Substitutions in a minibinder against bacterial flavodoxin

The binder covers a largely hydrophobic surface of flavodoxin, made up of an exposed helical stretch rich in phenylalanine and isoleucine and the loops beside it. All structures and outcomes here come from computational prediction, and none has been checked by experiment.

Target sequence: MKTLIIYGSNHGCAKKCAELLEENLKGEVDIVDIRKDITLDLNNYDKVVIGGSIYMGKIQKEIEEVCESYCDNLKEKKLGLFICCMNEENVEKQIKDNFPEKLILSAKVQGYFGGAFNFKDMNFFERFIIRKVFKSLANTNDKFKGIDMKKFVDMIERENIENFAKAMNEI

Starting binder, 78 residues: HVTYRQVLKFIIKLYQEAKDPEDRLFLIEAIRKLEELGEKYRGRPINQEEAIAIFDEVLDYMISRGFPFFLIEFVPAQ

Co-folded model of the target and the binder:
Amino acid sequence: MKTLIIYGSNHGCAKKCAELLEENLKGEVDIVDIRKDITLDLNNYDKVVIGGSIYMGKIQKEIEEVCESYCDNLKEKKLGLFICCMNEENVEKQIKDNFPEKLILSAKVQGYFGGAFNFKDMNFFERFIIRKVFKSLANTNDKFKGIDMKKFVDMIERENIENFAKAMNEI
Amino acid sequence: HVTYRQVLKFIIKLYQEAKDPEDRLFLIEAIRKLEELGEKYRGRPINQEEAIAIFDEVLDYMISRGFPFFLIEFVPAQ
């Protein structure tokens, strides 16, 4: 069994998640950064995992393009889908908005890998929004309490990656 | 430099990129609120502090109306 992981990443979060996923997958695994590699050959893979980071509700364009261009081939694979995003409560909507319905219906595993961010890499509008969002979420979710947003924030859901890999290994 | 025009362009961009019809309706209302707040300054230019205050108030308005900020995820990479 050979698995291909296709990821899109602006700042390396989805890359880190793809690497963690690989560590937990059985068999031979190849990893492709779709923003750097322009040619895909799916013929040698029984399993395919596709995912990326959500920025303002949108996954990387390159991931959207792969899903559209290779849709028929991907539907025939043992398919896993993942997203990296900050808030677990909207995962189903984020997957629905960013992957073709045909792939969502055919996917065997779907996952939420959390996210990571560096406050100093954000523009003013992003900083202002994330401050208000974290403050609001901290009122109802202990996960967001006590976070120093002015530093690197690691909220990668490593247990979810492990569970995603276990599910992928069983198919 | 933060200007009123930049705040407006930012919210309009969110509207243009939104896929869900309900999100688009909320963002139209956010744009109207932003314009209403900007009208309070007719007769003089809006400075940076005022533009930031307008943005802050528009975000509070959006939150009070249930805008799904959780759909606007900021996931910069490590």
């Amino acid at each position: 069994m050979k698995t291909l992981i296709i990821y899109g990443s602006n700042h390396g979060c989805a890359k880190k998640c793809a690497e963690l996923l690989e560590e937990n997958l059985k068999g031979e695994v190849d990893i492709v950064d779709i923003r750097k590699d322009i040619t895909l050959d799916l013929n040698n893979y029984d399993k395919v995992v596709i995912g990326g980071s959500i920025y303002m509700g949108k996954i990387q364009k390159e991931i959207e393009e792969v899903c559209e261009s290779y849709c028929d081939n991907l539907k025939e694979k043992k398919l896993g889908l993942f997203i990296c995003c900050m808030n677990e409560e909207n995962v189903e909507k984020q997957i629905k908005d960013n992957f073709p319905e045909k792939l969502i219906l055919s996917a065997k595993v779907q996952g939420y890998f959390g996210g990571a961010f560096n406050f100093k890499d954000m523009n003013f509008f992003e900083r202002f929004i994330i401050r208000k969002v974290f403050k609001s979420l901290a009122n109802t979710n202990d996960k967001f309490k006590g976070i120093d947003m002015k530093k690197f924030v690691d909220m990668i859901e490593r247990e979810n990656i492990e569970n995603f890999a276990k599910a992928m290994n069983e198919i | 430099h933060v200007t009123y025009r930049q705040v407006l362009k930012f919210i309009i961009k969110l509207y243009q990129e939104a896929k869900d019809p309900e999100d688009r309706l909320f963002l139209i209302e956010a744009i109207r609120k932003l314009e209403e707040l900007g009208e309070k300054y007719r007769g003089r230019p809006i400075n940076q502090e005022e533009a930031i205050a307008i943005f802050d108030e528009v975000l509070d308005y959006m939150i009070s109306r249930g805008f799904p900020f959780f759909l606007i995820e900021f996931v910069p990479a490590q």

At the outset, binder helices 1 and 3 rest on the target's Phe124, Phe125, Phe128 and Ile129, while the binder's Asp56 and Asp60 form salt bridges with target Lys132. Helix 4 reaches toward target Tyr55 and Asn87. Each mutant is made from the running best, initially this design, and compared with it.

1. With Val2 to Leu and Glu73 to Ser, neither the mutant nor the running best is clearly the better predicted binder. Leu2, in the N-terminal loop, covers target Phe124 and Phe125 as valine does. In helix 4, Ser73 meets target Ile54, where glutamate has no steady partner, but helix 1 loses some packing. Neither substitution is kept.

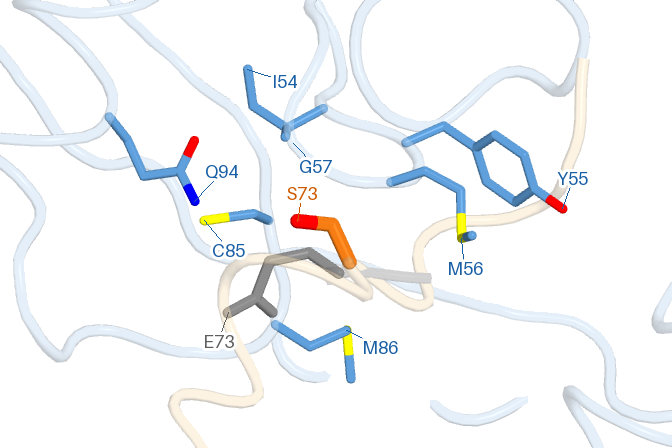
Glu73 to Ser near target Ile54 and Met56, with the old side chain gray, the new one orange and target residues blue. In every panel, a dashed line is a polar contact in that particular model; some don't hold up in repeat predictions, and the text doesn't count them.

2. Phe10 to Val with Leu71 to Met is predicted to lower affinity. The mutant has no reliable pose, so its contacts cannot be read. In the running best, Phe10 of helix 1 spans target Met56, Phe125 and Ile129, whereas Leu71 only grazes Met56. Losing the ring is a plausible cause, though the pair leaves that open.

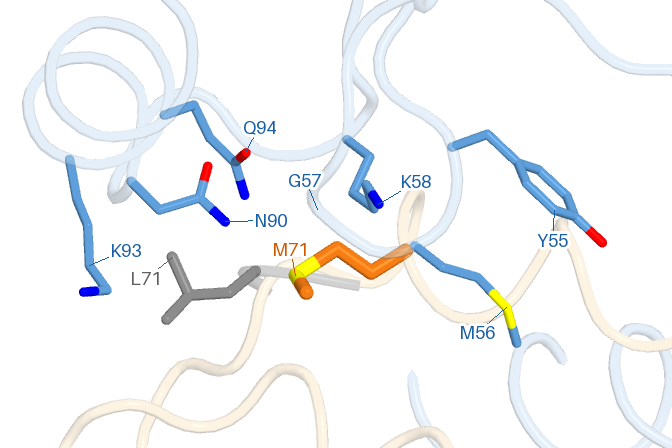
Leu71 to Met, laid onto the earlier design's pose, near target Tyr55, Met56 and Asn90.

3. Leu14 to Tyr with Gln78 to Ser leaves the modelled interface about as strong as before. Either side chain at position 14 of helix 1 lies against target Met56, and neither at the C-terminus finds a lasting partner. The running best stays.

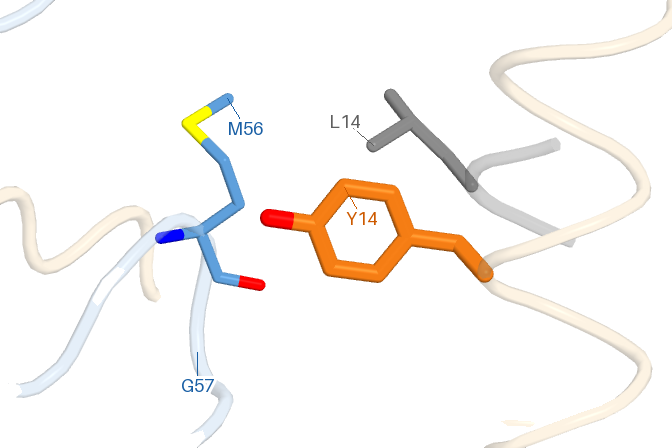
Leu14 to Tyr beside target Met56 and Gly57.

4. After Val75 to Ala and Pro76 to Ile, predicted affinity stands far above that of the running best. In helix 4, Val75 makes no steady contact and Pro76 only brushes target His11 and Asn118. The pose now shifts: Ala75 sits against target Glu126 and Ile130, while Ile76 packs on Phe117 and makes a backbone hydrogen bond to His11. Binder Ile63 and Pro68 also gain hydrophobic partners, though Phe69 leaves target Ile129 and Val133. Trimming one side chain and removing a proline may let the helix seat more closely, but the credit cannot be divided. Both substitutions are carried forward.

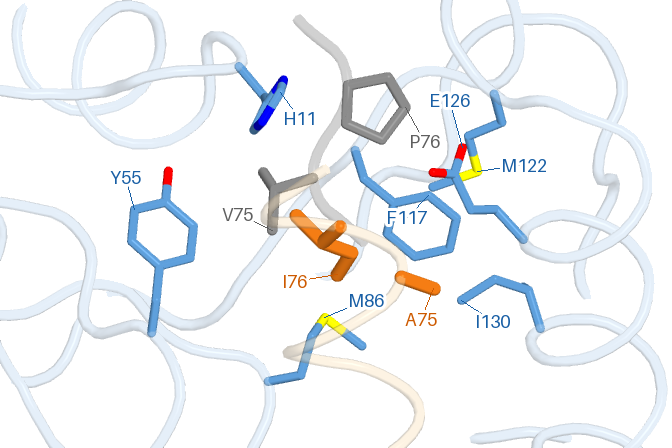
Val75 to Ala and Pro76 to Ile, with the old binder laid onto the new pose, near target His11, Phe117, Glu126 and Ile130.

5. With Gln6 to Gly, predicted binding holds steady. Glutamine in helix 1 leans on target Phe125, and glycine scarcely reaches it, suggesting that this contact contributes little. The substitution is not kept.

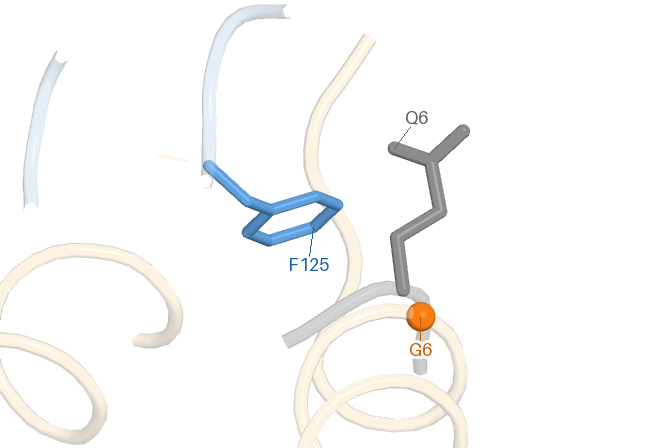
Gln6 to Gly beside target Phe125.

6. The mutant carrying Gln6 to Ile and Glu17 to Trp keeps roughly the same predicted affinity. Ile6 takes over the contact with target Phe125, while Trp17, further along helix 1, gives up glutamate's faint touch on target Met56. Added hydrophobic bulk seems to buy nothing here, and the running best stays.

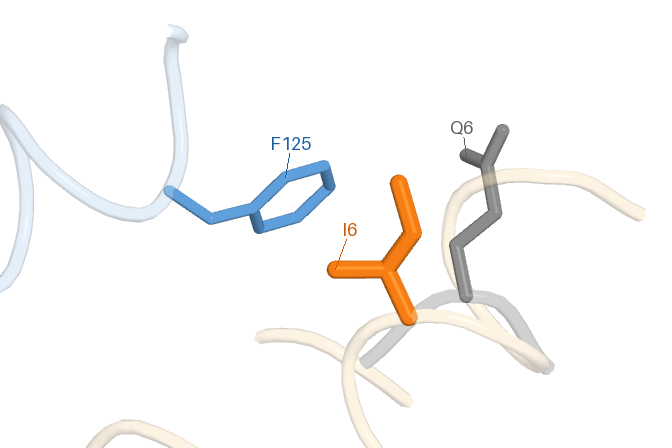
Gln6 to Ile beside target Phe125.

7. Against the mutant with Phe10 to Glu and Ala75 to Tyr, the running best is the better predicted binder. Glu10 still meets target Phe125 but loses Ile129, and it puts a charge on a nonpolar patch. Tyr75 adds Ile129 to alanine's partners, yet binder Ile72 loses target Ile130 and Glu73 loses its hydrogen bond to the target's Met56 backbone. Either substitution could be responsible.

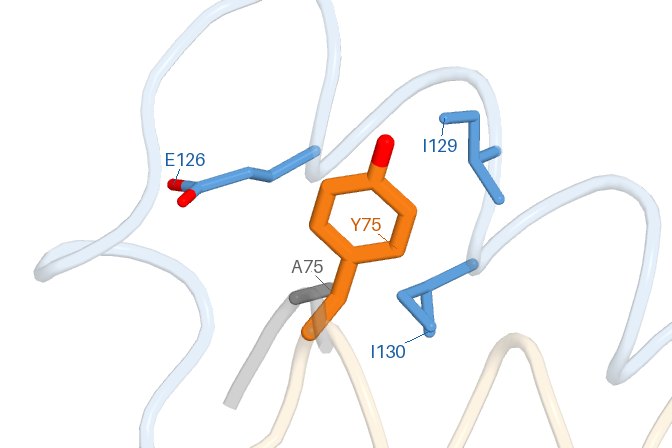
Ala75 to Tyr near target Glu126, Ile129 and Ile130.

8. Ala75 to Asp is predicted to lower affinity sharply. The pose shifts, alanine's packing on target Glu126 and Ile130 disappears, and the new carboxylate ends up near target Asp121. A charged group probably suits this close-packed spot poorly, with repulsion between like charges adding to the cost.

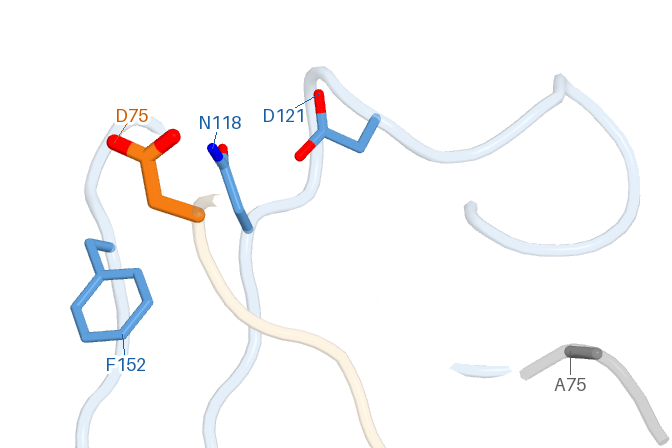
Ala75 to Asp, with the old binder laid onto the new pose, near target Asn118 and Asp121.

9. Asp56 to Ile with Glu73 to Asp weakens the modelled interface. Ile56 in helix 3 stays on target Phe128 but cannot form aspartate's salt bridge to Lys132. Asp73 still touches target Met56 but, being a methylene shorter, apparently falls short of the backbone hydrogen bond. Either polar loss could matter.

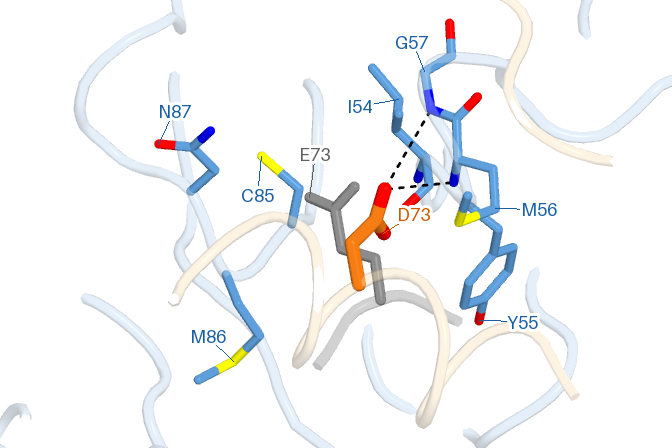
Glu73 to Asp near target Tyr55, Met56 and Gly57.

10. After Ile72 to Val and Ala75 to Tyr, predicted affinity falls below that of the running best. Ile72 in helix 4 fits among target Met86, Ile130, Val133 and Phe134, and valine no longer reaches Ile130. Tyr75 adds target Met122 and Ile129, but binder Phe69 loses Met86 and Phe144. The ring may displace the helix, although it is again not tested alone.

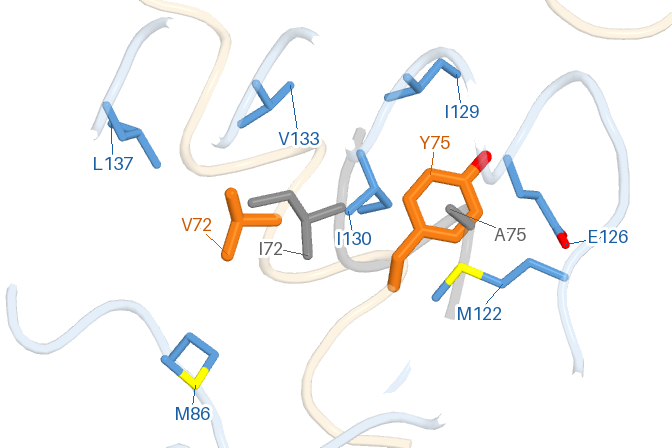
Ile72 to Val and Ala75 to Tyr near target Met86, Met122, Ile130 and Val133.

11. With Leu71 to Val and Glu73 to Phe, predicted binding drops. In a shifted pose, position 71 trades the target's nonpolar Val133 for polar Asn87. Phe73 rests on target Met56 but has no side-chain group to keep glutamate's hydrogen bond. Helix 3 also loses packing, so the cost may be spread across the interface.

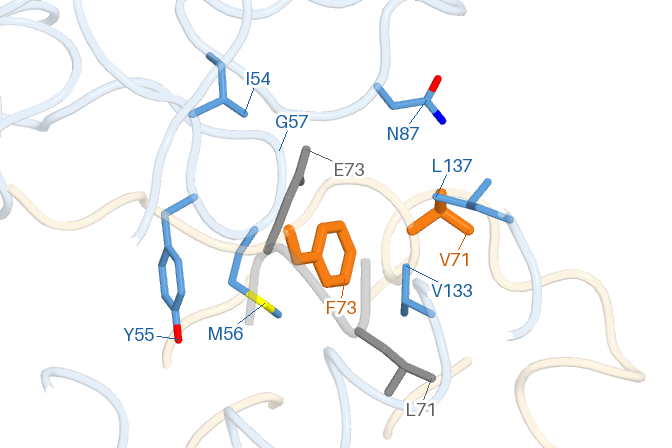
Leu71 to Val and Glu73 to Phe near target Met56, Asn87 and Val133.

12. The mutant with Phe69 to Ile and Ala77 to Glu loses a great deal of predicted affinity. Phe69 in helix 4 bridges target Met86, Asn87, Leu137 and Phe144, of which isoleucine retains only Asn87 and Leu137. Glu77 meets target Tyr55 just as alanine does. The contacts point to the missing ring, though the added charge may contribute.

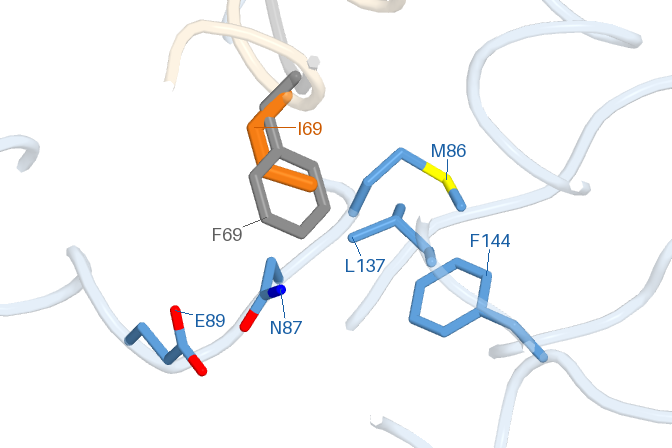
Phe69 to Ile near target Met86, Asn87, Leu137 and Phe144.

13. Between the running best and the mutant with Ile52 to Phe and Phe69 to Met, the prediction favors the running best. Phe52 in helix 3 keeps the same partners, target Phe124 and Phe128. Met69 holds target Met86 and Asn87 but loses Leu137 and Phe144, and binder Glu73 lets go of Met56. Like isoleucine, methionine seems unable to span this site, though neither is tested alone.

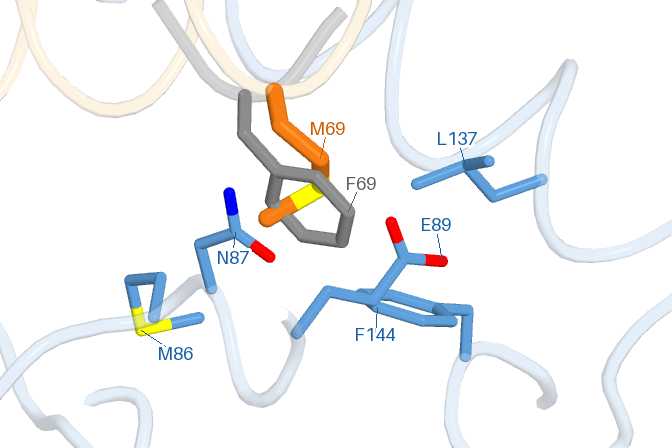
Phe69 to Met near target Met86, Asn87, Leu137 and Phe144.

14. Pro68 to His is predicted to enhance affinity. Proline, early in helix 4, touches only target Leu137. Histidine keeps that contact, adds Val133 and hydrogen-bonds to Ser136. A ring that both packs and offers a polar group appears to suit this mixed surface, outweighing some lost packing by binder Asp56 and Glu73. This mutant becomes the running best.

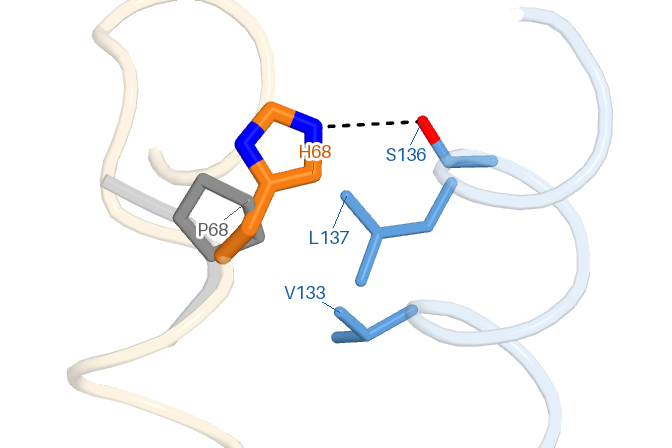
Pro68 to His near target Val133, Ser136 and Leu137.

15. Leu59 to Tyr with Phe74 to Leu greatly weakens the modelled interface. Leu59 in helix 3 nests among target Phe128, Ile129 and Lys132, whereas tyrosine keeps only Lys132. The pose shifts, position 74 moves from target Met56 to Tyr55 and Met122, and binder Ile63 loses Lys132 and Val133. Tyrosine may be too bulky for the niche, but the two effects cannot be separated.

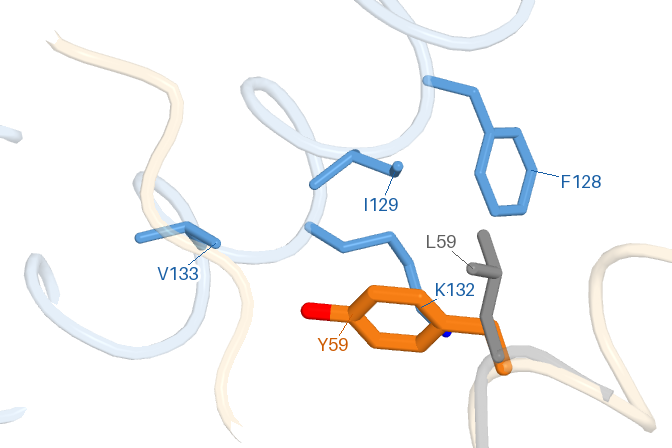
Leu59 to Tyr, with the old binder laid onto the new pose, near target Phe128, Ile129 and Lys132.

16. After Phe55 to Leu and Ile76 to Leu, predicted affinity stands below that of the running best. Leu55 in helix 3 keeps target Phe125 and Phe128 but loses Ile129. Ile76 by now packs on target Tyr55, Phe117 and Met122; leucine keeps these and adds packing and a backbone hydrogen bond to His11. That makes the smaller side chain at 55 the likelier, though unproven, cause.

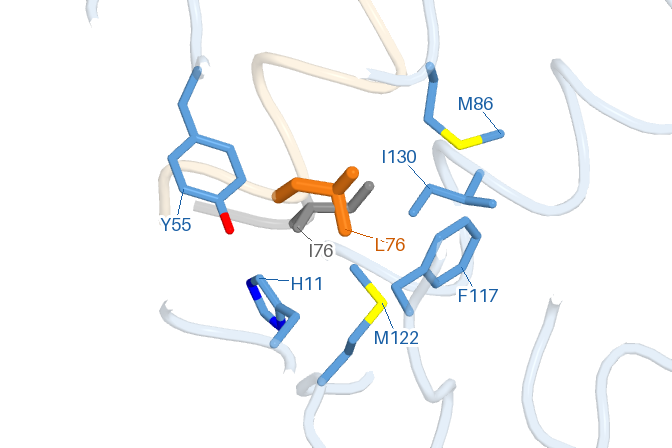
Ile76 to Leu near target His11, Tyr55, Phe117 and Met122.

17. With Ala75 to Leu, predicted binding drops steeply. Leucine adds target Phe119 and Ile129 to alanine's partners, while binder His68 loses target Val133 and Phe69 loses Glu89. The contacts alone hardly explain so large a fall. Together with valine, aspartate and tyrosine here, however, the result suggests that helix 4 seats best with a very small side chain at 75.

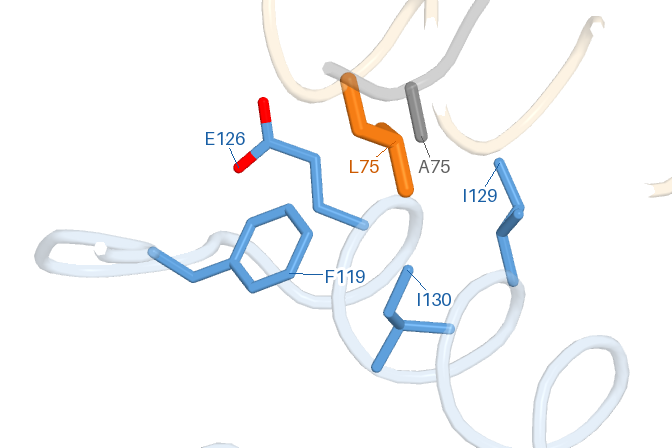
Ala75 to Leu near target Phe119, Glu126, Ile129 and Ile130.

The best design overall is mutant 14, which carries Pro68 to His, Val75 to Ala and Pro76 to Ile. Its interface is confidently modelled, and it is predicted to bind far better than the start.

Final sequence: HVTYRQVLKFIIKLYQEAKDPEDRLFLIEAIRKLEELGEKYRGRPINQEEAIAIFDEVLDYMISRGFHFFLIEFAIAQ

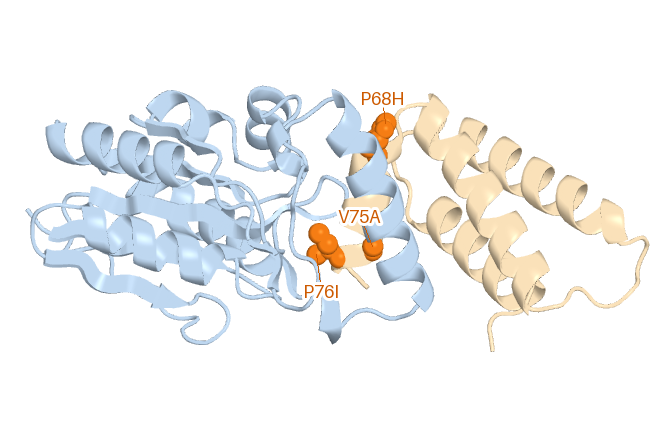
The whole final complex, with the target pale blue, the binder pale orange and side chains that differ from the start as orange spheres.

For this target, the predictions favor broad hydrophobic coverage with a few well-placed polar contacts. On helices 1 and 3, they favor Phe10, Phe55 and Leu59 over the target's Phe125, Phe128 and Ile129, with binder Asp56 and Asp60 pairing with target Lys132. On helix 4, they favor a ring at 69 reaching from target Met86 to Phe144, aliphatic side chains at 71, 72 and 76, and a glutamate at 73 that reaches the target's Met56 backbone. These preferences rest on paired substitutions and are therefore tentative. Binder positions 2, 6, 14, 17 and 78 appear tolerant.

The firmest preferences, backed by single substitutions, are histidine at 68, which packs while hydrogen-bonding to target Ser136, and alanine at 75, close against target Glu126 and Ile130. The predictions argue against bulk or negative charge at 75 and, less directly, against removing the aromatic anchors. A side chain that touches more of the target can still lower predicted affinity, so the fit of the whole helix deserves as much attention as any one contact.